Researcher: The starting design is a nanobody against large ribosomal subunit protein bL25. How does it sit?

Target: MFKFKAEVRKEHGKGASRRLRHAGQFPAIIYGGTEPAISVVLDHNQIFNIQEKPEFYSEVLTIEVDGKAVKAKVQAVQRHPFKPKLVHMDFVRV

Nanobody: QVQLVESGGGLVQAGGSLRLSCAASGRTDSIYIMGWFRQAPGKERDIVAAIEWDDGDTYYADSVKGRFTISRDNAKNTVYLQMNSLKPEDTAVYYCNADYDGGVYYGPYSSWGQGTQVTVSS

A model of the two together, with the target as the first chain:
Amino acid sequence: MFKFKAEVRKEHGKGASRRLRHAGQFPAIIYGGTEPAISVVLDHNQIFNIQEKPEFYSEVLTIEVDGKAVKAKVQAVQRHPFKPKLVHMDFVRV
Amino acid sequence: QVQLVESGGGLVQAGGSLRLSCAASGRTDSIYIMGWFRQAPGKERDIVAAIEWDDGDTYYADSVKGRFTISRDNAKNTVYLQMNSLKPEDTAVYYCNADYDGGVYYGPYSSWGQGTQVTVSS
Repeated sequence: MFKFKAEVRKEHGKGASRRLRHAGQFPAIIYGGTEPAISVVLDHNQIFNIQEKPEFYSEVLTIEVDGKAVKAKVQAVQRHPFKPKLVHMDFVRV
Repeated sequence: QVQLVESGGGLVQAGGSLRLSCAASGRTDSIYIMGWFRQAPGKERDIVAAIEWDDGDTYYADSVKGRFTISRDNAKNTVYLQMNSLKPEDTAVYYCNADYDGGVYYGPYSSWGQGTQVTVSS
């Protein structure tokens, strides 16, 4: 079972996304179910390492957002086309 | 949406040069990466070159390194492919591609131009 922390994202836009990625982070979003979508920030190297296991993309994940657990699955991933980097992820609540 | 318009293709003899252009219009503030792909008859569409929009880092396929140069003009929202020392094997339809930043833009991650034909005669 995969469990990791996410921070609620405070700044949006092109400059904010660039700064996150230069700081070793990347933006993501959690949506679906009855609650509003949550824009979050993830640690790049942590997620990159655990997502090397194929089960990351098929199993239900536990995402801790501000101390609260969210059960979700990966809905989409955006990868950099010529660098080994994650650009963005979508998670759908289960 | 971003619209992509390619130009600069044509017929050229082996050893010659061409310069392709791709002008982007619309929501260009969401562009993350632009690049060129090519598709020869009966083959899959393959990456040729790409450039990060803000940071300027580039990528080239091995088959074109040293012969092709990708560049951009931020003021014109335009990407270029300078193709030198052309070979018959470079004959293909060349497509411009733009990838959008998923952290900025909600929607499909990329757009494609309609393509421009490059034909290199021996």

Modeller: All structures and outcomes here are computed, not measured, and numbering runs sequentially along each chain. CDR1 and CDR2 gather around the target's His80 to Lys83 loop, with CDR2 also reaching helical Lys14 and Arg18. CDR3 meets the target's strands at Gln78 and His88, and its helix at Arg21.

Researcher: Tell me whether tyrosine 109 to phenylalanine affects binding. This CDR3 residue rests against the target's Val77 and Gln78.

Modeller: It doesn't appear to in the prediction, so the starting design remains the current lead. Phenylalanine keeps both contacts, suggesting the hydroxyl is dispensable.

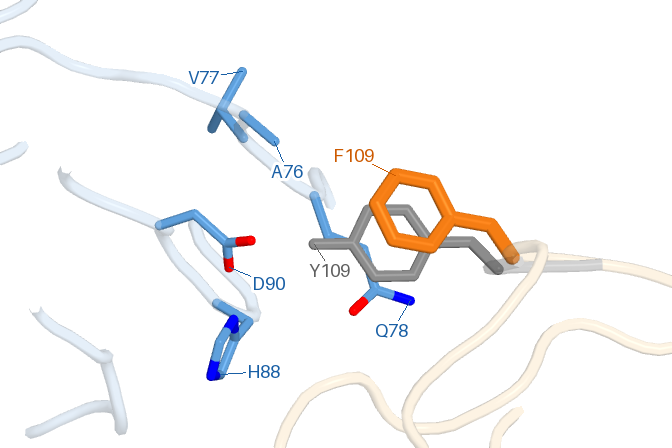
Tyrosine 109 to phenylalanine near target Val77 and Gln78, with the old side chain gray, the new one orange and target residues blue. Here and below, any dashes link polar atoms that lie close in one sampled model; the description keeps to bonds found in a majority of the models.

Researcher: CDR2's Glu52 hydrogen-bonds to target His80, lies against it and Phe82, and salt-bridges Lys83. True or false: glutamate 52 to alanine binds less tightly than the current lead.

Modeller: True, predicted binding is far weaker. No reliable pose emerges, probably because a methyl group supplies neither polar link.

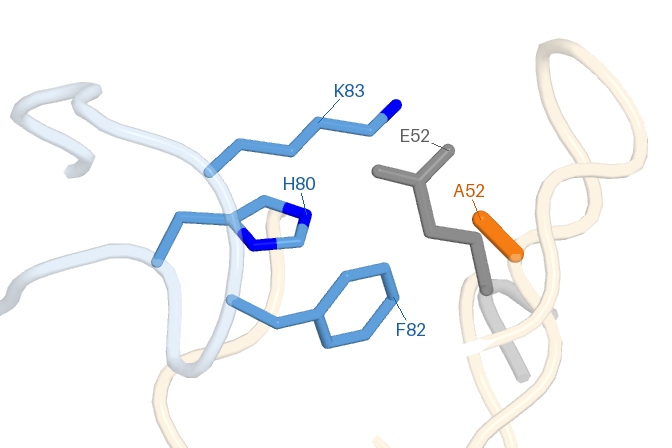
Glutamate 52 to alanine near target His80, Phe82 and Lys83.

Researcher: In CDR1, Tyr32 contacts target His80 and Val87, while Ile33 contacts His80, Pro81 and Phe82. Does tyrosine 32 to arginine with isoleucine 33 to alanine weaken the interaction?

Modeller: Yes, severely, by prediction, leaving the placement uncertain. Lost hydrophobic packing is a plausible cause, but neither edit can be blamed individually.

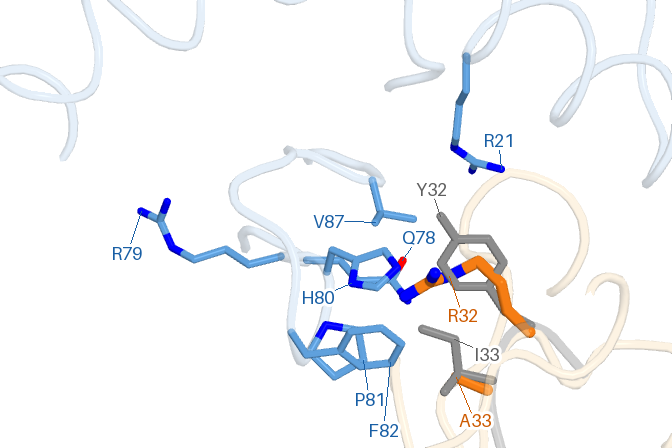
Tyrosine 32 to arginine and isoleucine 33 to alanine near target His80, Pro81, Phe82 and Val87.

Researcher: Would glutamate 52 to tryptophan, replacing the partner of target His80, Phe82 and Lys83, tighten or loosen the grip?

Modeller: Loosen it greatly, with no dependable pose predicted. Like alanine, tryptophan lacks the charge, and its bulk may fit poorly.

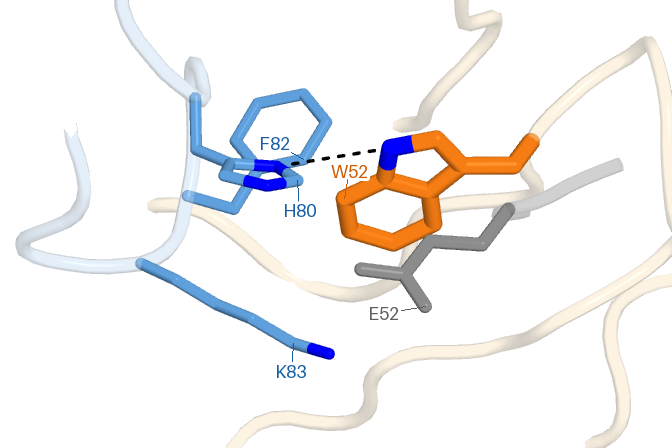
Glutamate 52 to tryptophan near target His80, Phe82 and Lys83.

Researcher: Tell me whether threonine 58 to arginine affects binding. This CDR2 threonine only grazes target Phe82.

Modeller: Predicted binding hardly changes, and the edit is not kept. Arginine finds no lasting partner, so it probably faces solvent.

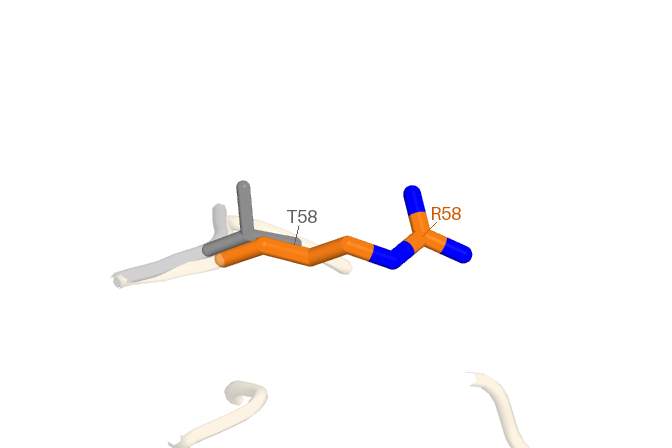
Threonine 58 to arginine, with no target residue close enough to be drawn.

Researcher: CDR2's Asp55 salt-bridges target Arg18, and the backbone of CDR3's Gly102 hydrogen-bonds to target Gln78 and His88. True or false: aspartate 55 to glutamate with glycine 102 to arginine binds less tightly.

Modeller: False; it is predicted to bind more tightly and becomes the current lead. Glu55 retains target Arg18 and hydrogen-bonds to His22. Arg102 keeps the backbone bond to Gln78, lies along Gln78 and His88, and salt-bridges Asp90. The nanobody's Tyr106 also settles against target His88 and Asp90, hydrogen-bonding to the latter. Longer reach may help at both positions, but this variant cannot divide the credit.

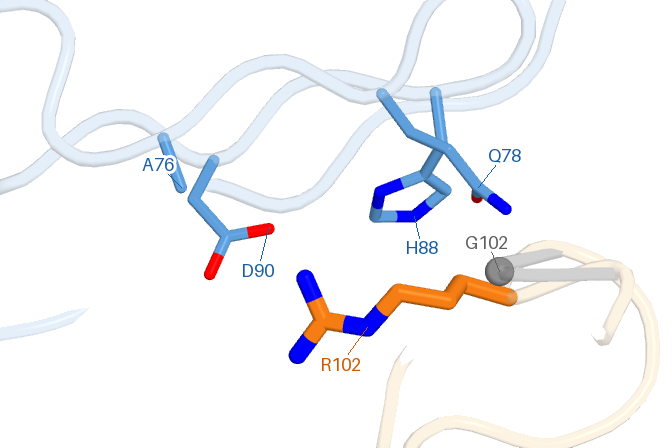
Glycine 102 to arginine near target Gln78, His88 and Asp90.

Researcher: Tyr109 now leans only on target Gln78. Does tyrosine 109 to asparagine weaken the interaction?

Modeller: No, the modelled interaction is essentially unaffected, and the current lead stands. Asparagine makes no persistent contact, so the ring apparently contributes little.

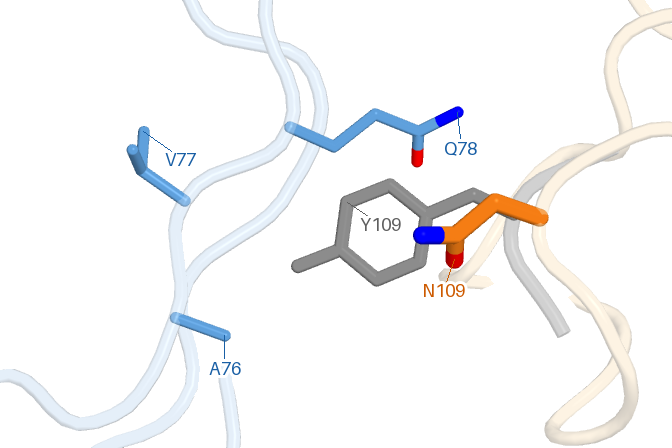
Tyrosine 109 to asparagine near target Ala76, Val77 and Gln78.

Researcher: Glu52 still holds target His80 and Lys83. Would glutamate 52 to tyrosine tighten or loosen the grip?

Modeller: Loosen it, the prediction says. Tyrosine hydrogen-bonds to both and touches Phe82, but cannot form a salt bridge, and the nanobody's Asp57 loses its own bridge to target Lys83. Despite new contacts elsewhere, this site seems to prefer a negative charge.

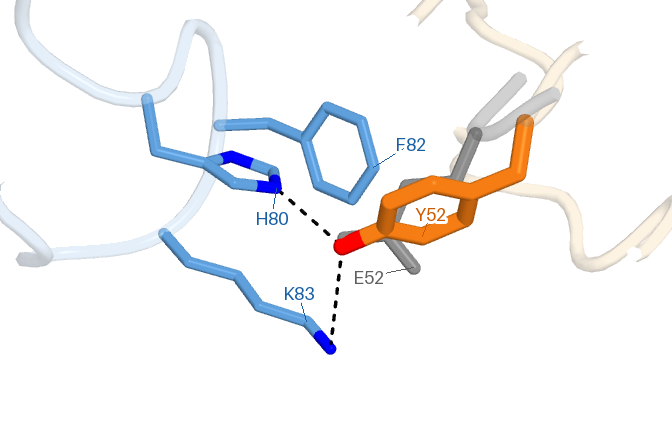
Glutamate 52 to tyrosine near target His80, Phe82 and Lys83.

Researcher: Tell me whether isoleucine 51 to threonine with aspartate 101 to glutamate affects binding. Ile51 brushes target Phe82, and Asp101 salt-bridges target Arg21.

Modeller: It seems to: predicted binding weakens. Both new residues keep those contacts. However, the nanobody's Glu55 loses target Arg18, which Asp54 takes up, and its Gly103 and Tyr106 lose hydrogen bonds to target Ser17 and Asp90. Either edit might be unsettling the loops.

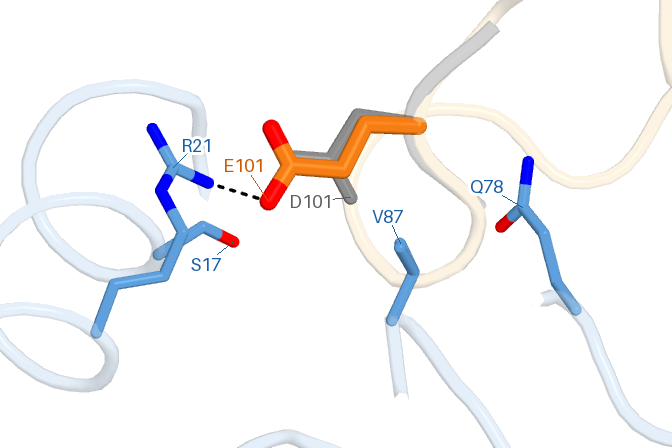
Aspartate 101 to glutamate near target Ser17, Arg21 and Gln78.

Researcher: The backbone of CDR3's Gly103 hydrogen-bonds to target Arg9 and Ser17. True or false: glycine 103 to arginine binds less tightly.

Modeller: True, expected binding falls sharply and no convincing pose remains. That close backbone approach may leave little room for a side chain, especially a positive one among the target's arginines.

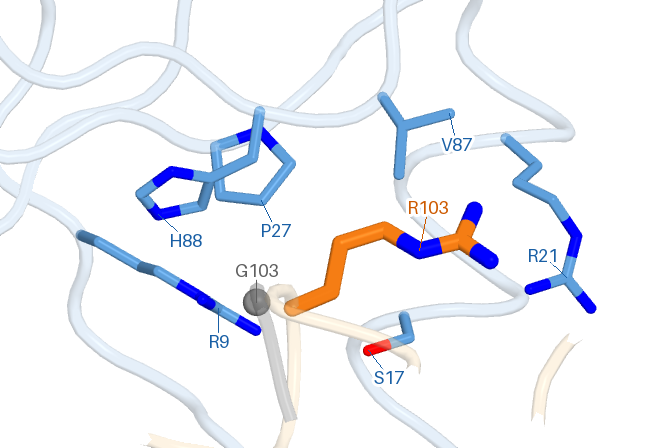
Glycine 103 to arginine near target Arg9, Ser17 and Arg21.

Researcher: CDR3's Asp99 scarcely reaches target Pro81. Does aspartate 99 to glutamate weaken the interaction?

Modeller: No, the predicted interaction tightens, and this becomes the current lead. Glu99 hydrogen-bonds to target Gln78 and rests on Pro81. The extra methylene presumably supplies the missing reach without changing the charge.

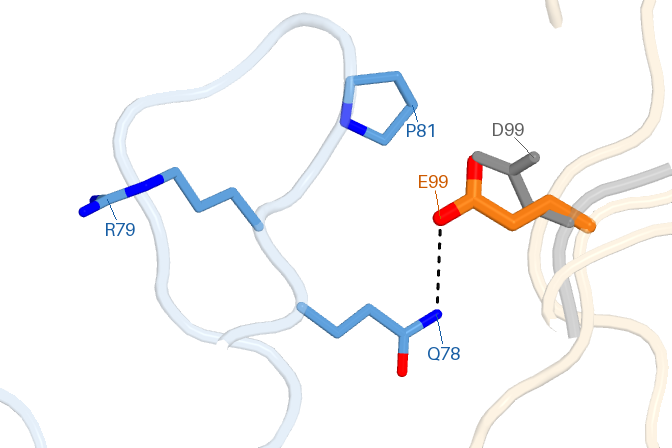
Aspartate 99 to glutamate near target Gln78, Arg79 and Pro81.

Researcher: Would glutamate 52 to tyrosine with glycine 103 to alanine tighten or loosen the grip? Glu52 engages target His80 and Lys83, and Gly103 engages Arg9 and Ser17.

Modeller: Loosen it drastically, in the model, with no trustworthy pose. Tyr52 alone cost less in the previous lead, hinting that even a methyl at 103 is troublesome, though alanine is not tested separately.

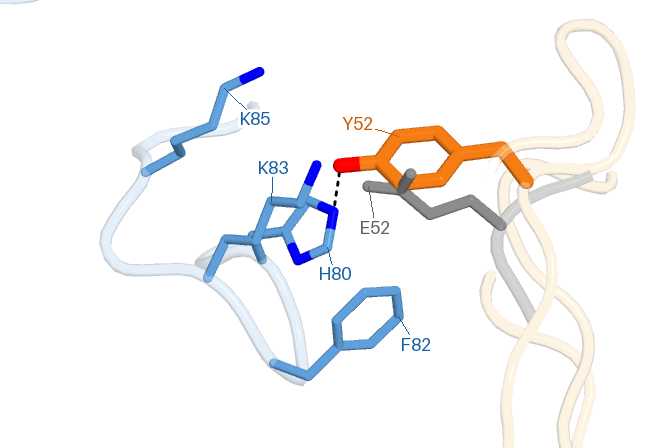
Glutamate 52 to tyrosine near target His80, Phe82 and Lys83.

Researcher: Tell me whether arginine 102 to valine affects binding. Arg102 contacts target Gln78, His88 and Asp90.

Modeller: It seems to: computed binding weakens greatly. Valine retains only the packing against His88, and the nanobody's Ile33 loses target Phe82. Valine cannot pair with Asp90, and its branching may hinder the backbone bond to Gln78.

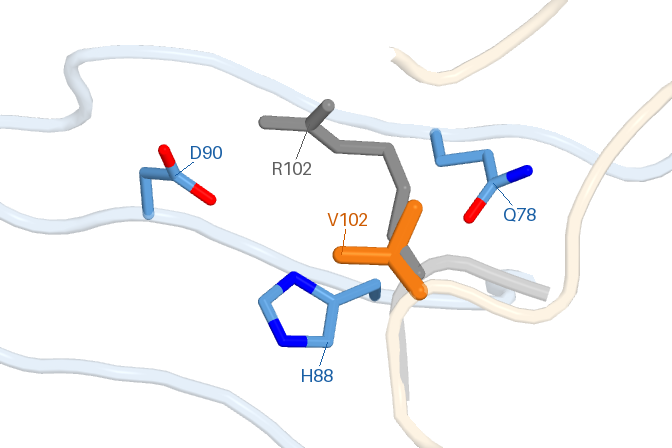
Arginine 102 to valine near target Gln78, His88 and Asp90.

Researcher: True or false: arginine 102 to glycine, restoring the original residue at those same target contacts, binds less tightly.

Modeller: True, predicted binding drops, though less than with valine. Glycine's backbone bonds to target Gln78 and His88, but the Asp90 bridge disappears, as do the nanobody's Tyr106 contacts with His88 and Asp90. With Glu55 still present, this isolates a benefit from arginine, which probably also helps position Tyr106.

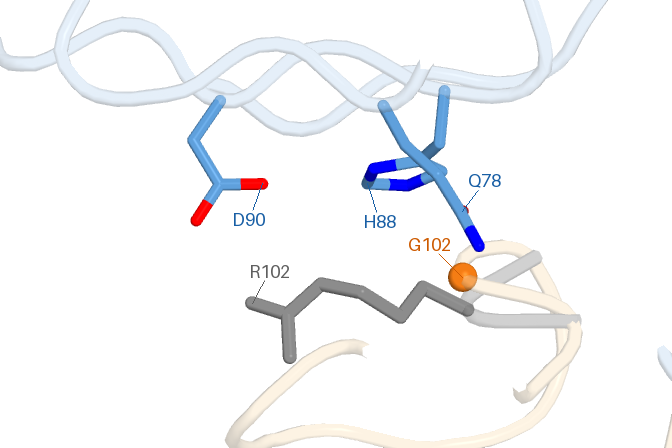
Arginine 102 to glycine near target Gln78, His88 and Asp90.

Researcher: CDR2's Ala50 sits against target Phe82. Does alanine 50 to proline weaken the interaction?

Modeller: No, predicted binding is about level, so alanine stays. Proline keeps the Phe82 contact, although the nanobody's Ile33 loses it. Either small nonpolar residue seems adequate.

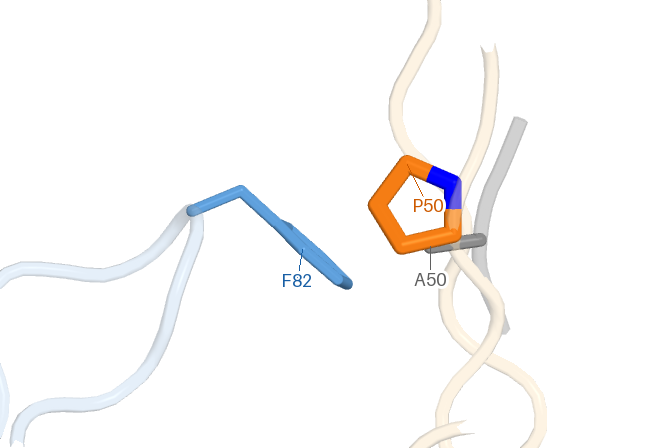
Alanine 50 to proline near target Phe82.

Researcher: CDR2's Asp54 salt-bridges target Lys14, and Tyr109 touches target Gln78. Would aspartate 54 to lysine with tyrosine 109 to leucine tighten or loosen the grip?

Modeller: The expectation is a much looser grip. Lys54 loses the bridge and merely skims target Arg18, Leu109 has no stable partner, and the nanobody's Tyr106 leaves target His88. Since 109 tolerates other edits, charge reversal beside the basic helix is the likelier cause, though it is not isolated.

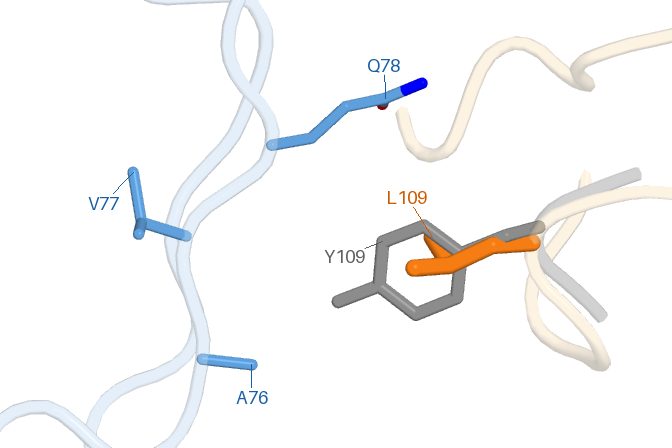
Tyrosine 109 to leucine near target Ala76, Val77 and Gln78.

Researcher: Tell me whether arginine 102 to aspartate affects binding, given arginine's contacts with target Gln78, His88 and Asp90.

Modeller: It seems to: modelled binding is far weaker. The pose shifts, and Asp102 pairs with target Arg9 instead. The nanobody's Ile33, Asp54 and Glu99 lose their links to target Phe82, Lys14 and Gln78, respectively. Repulsion from Asp90 may contribute, and the new contacts evidently don't compensate.

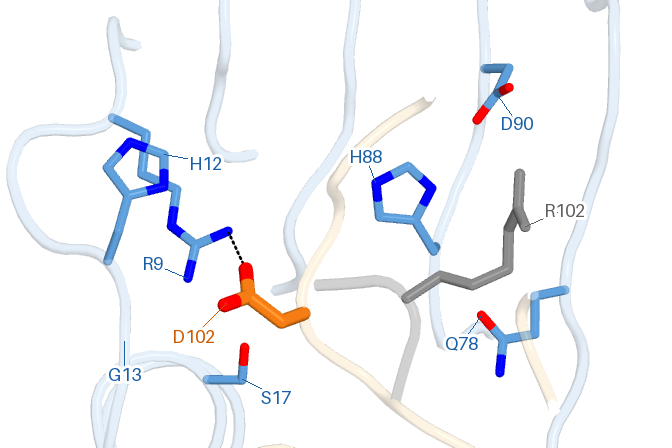
Arginine 102 to aspartate near target Arg9, Gln78, His88 and Asp90.

Researcher: True or false: glycine 103 to proline, where the backbone holds target Arg9 and Ser17, binds less tightly.

Modeller: True, by a wide predicted margin. Proline keeps the Arg9 bond but loses Ser17, and neighbouring Arg102 lets go of target Gln78, despite gains elsewhere. Proline is rigid and lacks a backbone NH. Together, the variants here suggest a need for glycine's small size and flexibility.

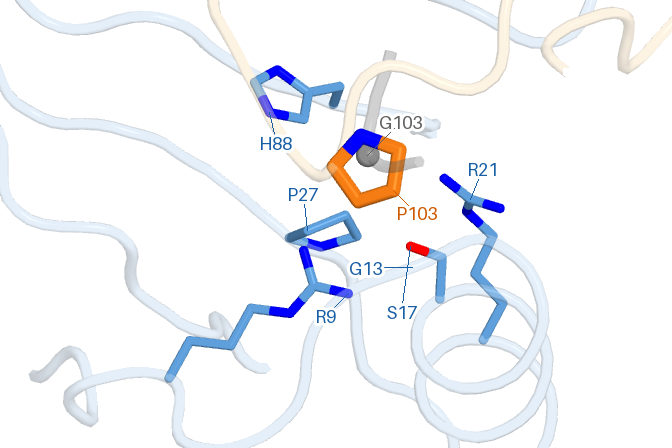
Glycine 103 to proline near target Arg9, Ser17 and Arg21.

Researcher: Which design is best overall?

Modeller: The one carrying aspartate 55 to glutamate, aspartate 99 to glutamate and glycine 102 to arginine. It is predicted to bind far better than the start, with moderate confidence in the interface.

Its sequence: QVQLVESGGGLVQAGGSLRLSCAASGRTDSIYIMGWFRQAPGKERDIVAAIEWDEGDTYYADSVKGRFTISRDNAKNTVYLQMNSLKPEDTAVYYCNAEYDRGVYYGPYSSWGQGTQVTVSS

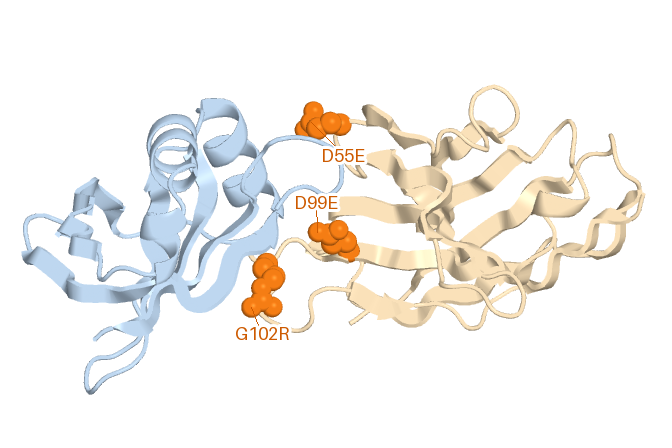
The final complex, with the target pale blue, the nanobody pale orange and side chains that differ from the start as orange spheres.

Researcher: What does this target want from a binder?

Modeller: The predictions favor acids facing its basic residues: Glu52 at target His80 and Lys83 above all, with Asp54, Glu55, Asp57 and Asp101 pairing with target Lys14, Arg18, Lys83 and Arg21. At the target's strands, they favor arginine at 102 to reach Asp90, with Tyr106 alongside, and glutamate at 99 to reach Gln78. Glycine suits 103, and the nanobody's Tyr32 and Ile33 appear worth keeping for nonpolar packing around target His80 to Phe82.

Positions 50, 58 and 109 tolerate some change without predicted gain. The predictions argue against removing the charge at 52, putting valine or aspartate at 102, adding a side chain at 103 and, less certainly, placing a positive charge at 54.